Student: What is the target, and where does the binder sit on it?

Tutor: It is sporulation initiation phosphotransferase F from the Rhizobium/Agrobacterium group, possibly just one domain of it. A nanobody is modelled against a largely helical patch and its adjoining loops. All structures and outcomes here are computed predictions, not laboratory measurements.

Student: Here is the target sequence: MHEAGLTVLVVEDEPIIRFTLTDVLEEAGYTVLEASNVLEAVAIIGKVHTISAVVTDIDMPGGLSGIDLVHMLDTCQQHISVIVTSGGHAPDTLHLPADARFFSKPYHFDDIFFALRAGFAAKAKSASRKRLSRSGG

And the starting nanobody: QVQLQESGGGLVQPGGSLRLSCAASGSNIRDYVMGWYRQAPGKQRELVAAILSSGRAFYADSVKGRFTISRDNAKNTVYLQMNSLKPEDTAVYYCTAWSLSRQLSYWGQGTQVTVSS

Backbone model:
């Protein structure tokens, strides 16, 4: 299946939410990896090089926040599509990278699916533009 | 808007069994992820088991193969069958409901489970 080659990392400290997101994404055909905090997420990203997208909550406790993760991905792992969720924050109060997609809780899982597909479409379009630029030279 | 009431806790010997029930009111649990957390004295609250509306279930590693979560949407009730109980299972057990659409949790008042000889 075409979704079977796509790996999504879910970063969420609340286990019931993490399980639910994992189940819903797996039913949609994704391979899902899970982290309960930013440090676990960073370790997985460093070990698993096939991650195509990260869905992360930014309202996680600890020394590193989900915002720190988003900026690390924007700096070091630009091929990874990033989806951010938050309870109670507005997107203009967060200094998110321009290509990160943001959803306030409560959100519908269809929003996550559309964001994932949109991220993959943007990557495909960017790859095509880069190829045309090289060949036109 | 959902109220949860646990029952079925008590004192049981190691190796014994208990069945916890959680009756919900105020809303139908059909659209909720139902779960059980537990908290032992001096420890953090931990997820024990959860069950989706589809019937798919999650279990903590410490209880896999011993505990079974189930739901009866017609009775608006979720159950936790606990077999092969160990002293380490001693805790207050809390029923929870997580709203998929609102992403908010609701909690019962808890029921004590004590496993000792």
């Amino acid at each position: 299946m075409h979704e079977a080659g796509l790996t999504v990392l879910v970063v969420e400290d609340e286990p019931i939410i993490r399980f639910t997101l994992t189940d819903v994404l797996e039913e949609a055909g994704y391979t899902v990896l899970e982290a309960s905090n930013v440090l676990e997420a960073v370790a997985i990203i460093g070990k698993v090089h096939t991650i195509s997208a990260v869905v992360t909550d930014i309202d996680m406790p600890g020394g590193l926040s989900g915002i720190d993760l988003v900026h690390m991905l924007d700096t070091c792992q630009q091929h990874i599509s990033v989806i951010v969720t938050s309870g109670g924050h507005a997107p203009d109060t967060l200094h998110l990278p321009a290509d990160a997609r943001f959803f306030s809780k409560p959100y519908h899982f269809d929003d996550i699916f559309f964001a994932l597909r949109a991220g993959f479409a943007a990557k495909a379009k960017s790859a095509s533009r880069k190829r045309l630029s090289r060949s036109g030279g | 808007q959902v109220q949860l009431q646990e029952s079925g806790g008590g004192l049981v010997q190691p190796g014994g069994s208990l069945r916890l029930s959680c009756a919900a009111s105020g809303s139908n649990i059909r659209d909720y992820v139902m779960g059980w957390y537990r908290q032992a004295p001096g420890k953090q609250r931990e997820l024990v088991a959860a069950i989706l509306s589809s019937g798919r279930a999650f279990y903590a590693d410490s209880v896999k193969g011993r505990f079974t979560i189930s739901r009866d949407n017609a009775k608006n009730t979720v159950y936790l069958q606990m077999n092969s109980l160990k002293p380490e299972d001693t805790a207050v057990y809390y029923c929870t409901a997580w709203s998929l659409s609102r992403q908010l949790s609701y909690w019962g008042q808890g029921t004590q489970v004590t496993v000792s000889s």

How should I read the positions?

Tutor: Numbering is sequential along each chain, not an antibody scheme. The site combines a hydrophobic stretch of helix, including target P15, I16, I17 and F19, with polar T20 and acidic E14, D23 and E26. Target K105 to F109 lie alongside. Every swap is in the binder and is compared with the parent, the best design so far.

Student: What does G35K do in CDR1?

Tutor: It is predicted to destabilize the complex. G35 has no steady target contact, and with lysine the binder has no reliable pose. A long, charged side chain may not fit here.

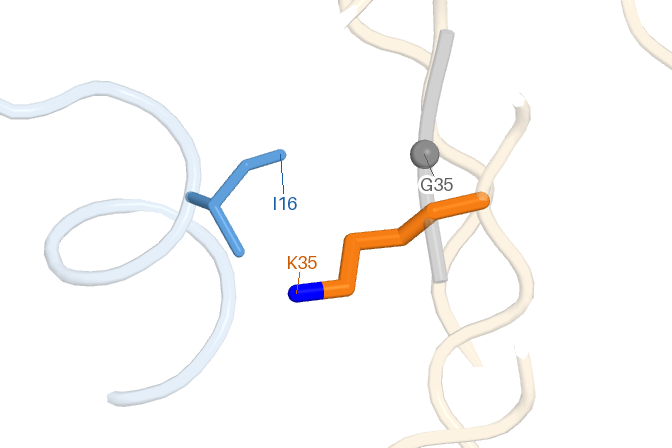
G35K is shown near target I16, with the old side chain gray, the new one orange and target residues blue. Here and below, any dashes link polar atoms that lie close in one sampled model; the text follows the consensus of the predictions, so the two can differ.

Student: And G35S?

Tutor: No real change is expected. Serine just grazes target I16, while binder V33 loses contact with target T20 and binder Y37 loses its hydrogen bond to target E14. A small side chain seems tolerated, but the parent stays.

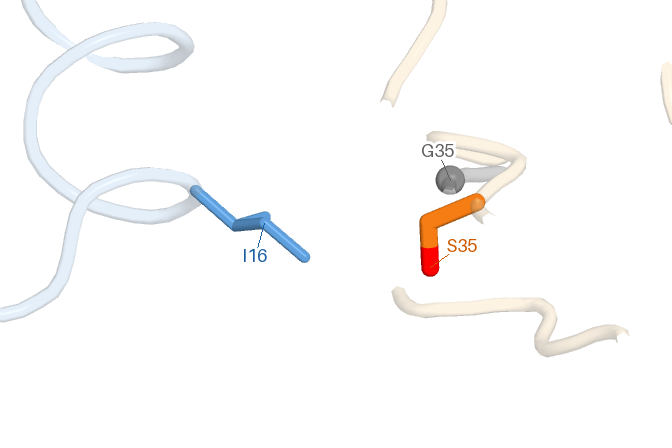
G35S is shown with target I16.

Student: What about V33R, also in CDR1?

Tutor: That swap is expected to hurt. Valine rests against target I16 and T20, whereas arginine leaves the pose uncertain. It is probably too long for that spot.

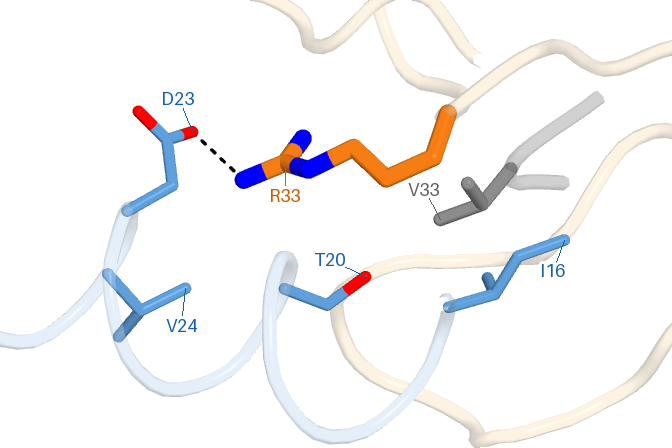
V33R is shown with target I16, T20, D23 and V24.

Student: How does G35F fare?

Tutor: It is predicted to destabilize the complex severely, and no convincing pose emerges. Taken with lysine and serine, this suggests that position 35 has room only for something small.

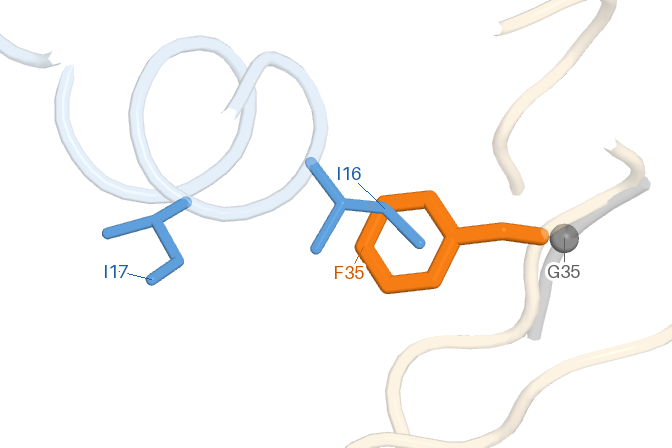
G35F is laid onto the parent's pose beside target I16 and I17.

Student: What happens with R56Y in CDR2?

Tutor: This design is expected to hurt binding badly. Arginine lies against target D23 and forms a salt bridge with it. Tyrosine cannot supply that positive charge, which may be why the pose becomes unreliable.

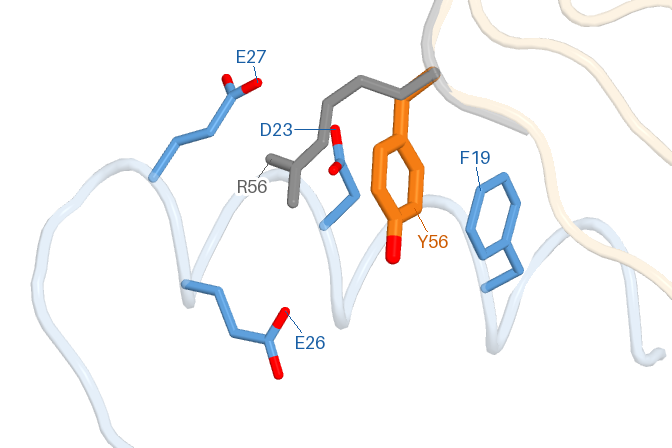
R56Y is laid onto the parent's pose beside target F19, D23, E26 and E27.

Student: And F58Y, in the same loop?

Tutor: The swap is predicted to destabilize the complex. Phenylalanine packs against target F19, but tyrosine gives no dependable pose. Its hydroxyl may add unwelcome bulk or polarity to a hydrophobic contact.

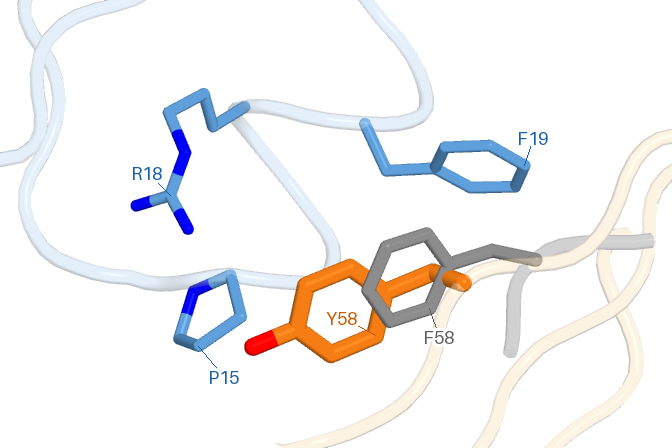
F58Y is shown with target P15, R18 and F19.

Student: What about its neighbour, A57S?

Tutor: Predicted stability is essentially unchanged. Alanine and serine both only brush target F19, so the hydroxyl apparently has little to work with. The starting design remains the parent.

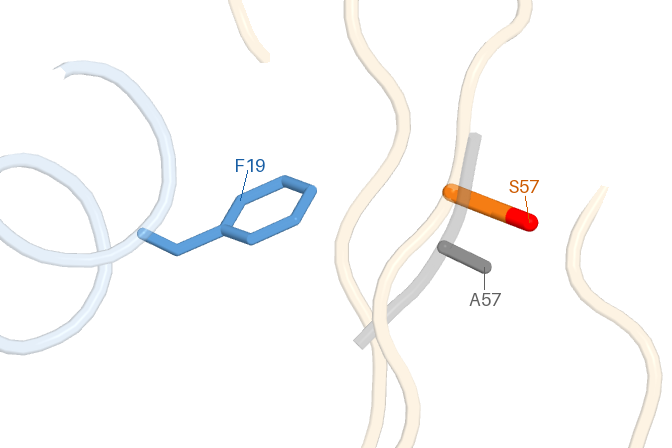
A57S is shown with target F19.

Student: What does W98Y do in CDR3?

Tutor: It is predicted to stabilize the complex greatly, and this design becomes the parent. Tyrosine covers target I16, I17 and T20, just as tryptophan does. Binder Y37, in the framework, gains a hydrogen bond to the backbone of target I16, while binder L52 loses contact with target T20. The smaller ring may let the surfaces settle together better, though these contacts hardly explain so large a gain.

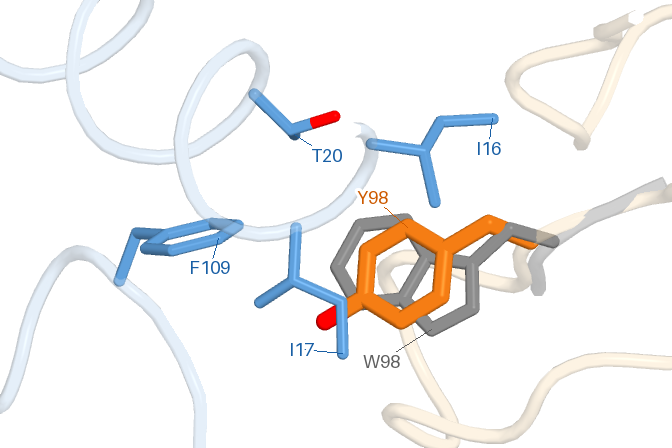
W98Y is shown with target I16, I17, T20 and F109.

Student: On that parent, how does F58I fare?

Tutor: It is expected to help, and it is carried forward. Isoleucine keeps the contact with target F19. Binder R56 now also touches F19 and binder Q103 reaches target P106, although binder Y37 loses its new backbone hydrogen bond. Given the tyrosine result, a compact hydrophobic side chain seems to suit position 58 better than a ring.

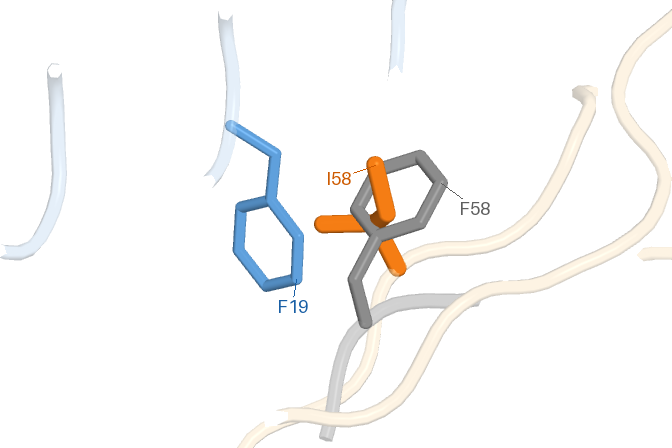
F58I is shown with target F19.

Student: What about V33T?

Tutor: This swap is predicted to stabilize the complex, so the parent becomes V33T+F58I+W98Y. Threonine is about valine's size and still packs against target I16, but it now hydrogen-bonds to target T20. Binder Y37 regains its bond to the I16 backbone and leans on target E14, while binder L47 loses contact with I16. The likely advantage is a polar partner for T20 without extra bulk.

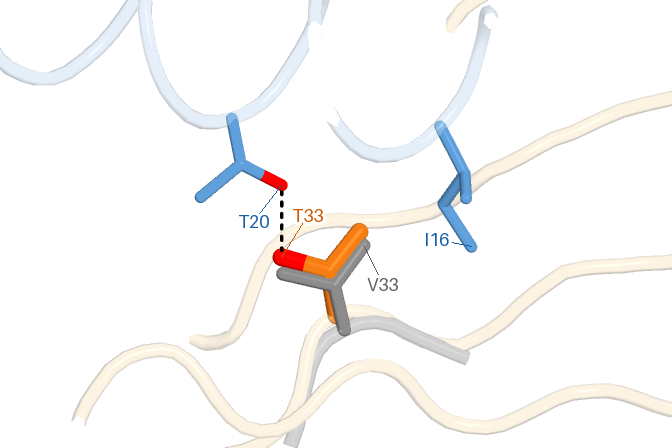
V33T is shown with target I16 and T20.

Student: And R56K?

Tutor: It is expected to make little difference, so arginine stays. In this parent, R56 forms salt bridges with both target D23 and E26. Lysine keeps the E26 bridge and lies against target F19. Set beside tyrosine, this suggests that positive charge matters more than which residue provides it.

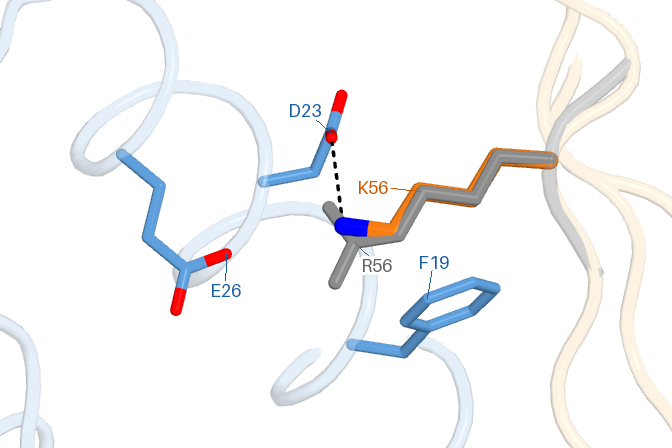
R56K is shown with target F19, D23 and E26.

Student: What does L100V do in CDR3?

Tutor: The complex is predicted to be about as stable as before. Both side chains pack against target T20 and F109, so the shorter one seems sufficient. The parent keeps leucine.

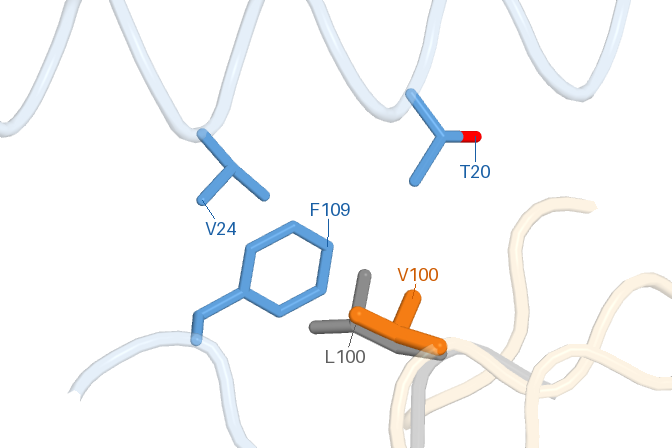
L100V is shown with target T20, V24 and F109.

Student: How about Y98K?

Tutor: Expect it to hurt a great deal. Lysine forms a salt bridge with target E14 and still touches I16, but gives up tyrosine's contacts with I17 and T20. Binder Y37 and Q103 lose their hydrogen bonds to the backbone of target I16 and Y107, respectively, and Y37 no longer packs against E14. Binder L47, L52 and R56 pick up some packing, yet neither that nor the salt bridge appears to replace a ring over the hydrophobic patch.

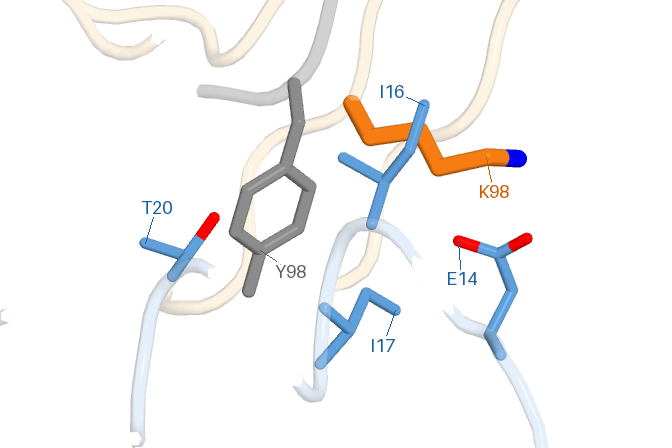
Y98K is shown with target E14, I16, I17 and T20.

Student: And R102Y, further along CDR3?

Tutor: It is expected neither to help nor to hurt, and is not kept. Either residue makes only glancing contact with target P106, so this position probably lies at the rim of the interface.

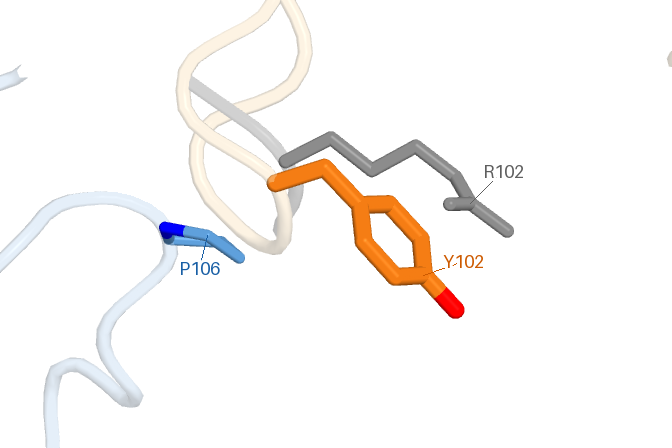
R102Y is shown with target P106.

Student: What happens with T33L?

Tutor: It is predicted to destabilize the complex sharply. Threonine packs against target I16 and hydrogen-bonds to T20, while leucine yields no trustworthy pose. Valine also lacks a hydroxyl yet holds a pose, so leucine's size or shape is the likelier problem, in keeping with arginine.

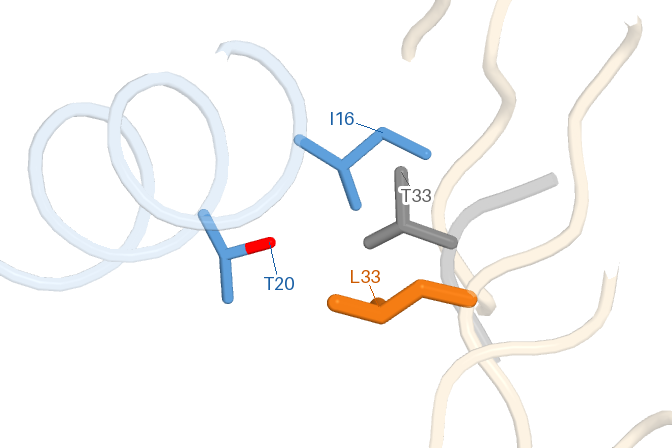
T33L is shown with target I16 and T20.

Student: What about L52W in CDR2?

Tutor: That design is expected to hurt considerably. Tryptophan keeps leucine's contacts with target F19 and D23 and adds T20, but binder A50 loses touch with target I16. The large ring may hold the neighbouring surface away from the helix.

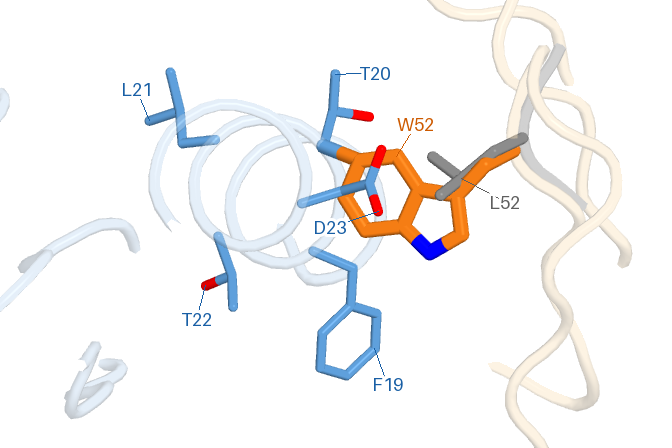
L52W is shown with target F19, T20, L21, T22 and D23.

Student: And L52F?

Tutor: It is predicted to destabilize the complex, though less than tryptophan. Phenylalanine still meets target F19 and D23, and binder L47 gains contact with F19. However, binder A50 loses both I16 and F19, and binder R56 loses its salt bridge to target E26. Both rings seem to disturb their neighbours, so leucine stays.

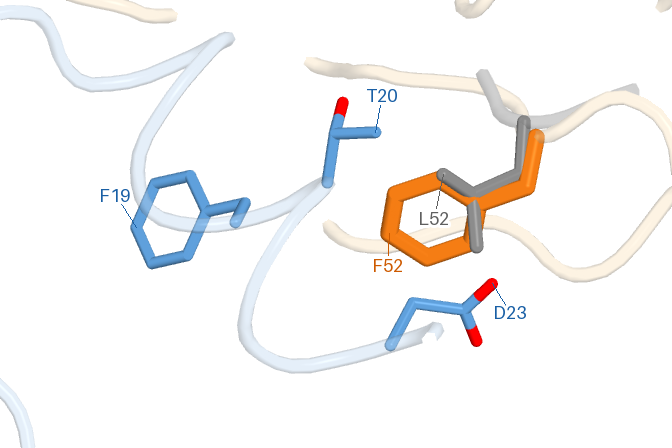
L52F is shown with target F19, T20 and D23.

Student: Which design comes out best overall?

Tutor: V33T+F58I+W98Y, which has a confidently modelled interface and is predicted to form a far more stable complex than the start. Its sequence is: QVQLQESGGGLVQPGGSLRLSCAASGSNIRDYTMGWYRQAPGKQRELVAAILSSGRAIYADSVKGRFTISRDNAKNTVYLQMNSLKPEDTAVYYCTAYSLSRQLSYWGQGTQVTVSS

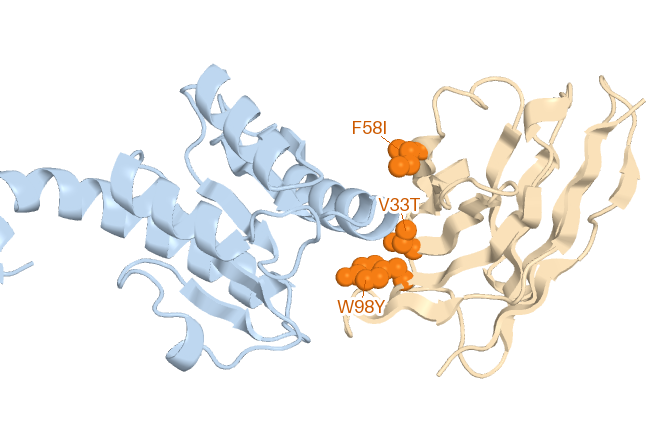
The whole final complex is shown with the target pale blue, the binder pale orange and the side chains that differ from the start as orange spheres.

Student: So what does this target want from a binder?

Tutor: The predictions favor closely fitting side chains along its helix. On the binder, that means tyrosine at 98 over target I16, I17 and T20, and threonine at 33 to touch I16 and hydrogen-bond to T20. Around target F19, they favor aliphatic residues, leucine at 52 and isoleucine at 58. Position 56 prefers a positive charge facing the acidic D23 and E26, and 100 takes leucine or valine against T20 and F109.

Other modelled contacts come from binder positions that are never varied. Y37 hydrogen-bonds to target E14 and the I16 backbone, L47 meets P15, A50 meets I16 and F19, and Q103 lies against K105 and Y107, hydrogen-bonding to the latter's backbone.

The predictions argue against large side chains at 33 and 35, rings at 52 and 58, tyrosine in place of the charge at 56, and lysine at 98, even with the salt bridge it brings.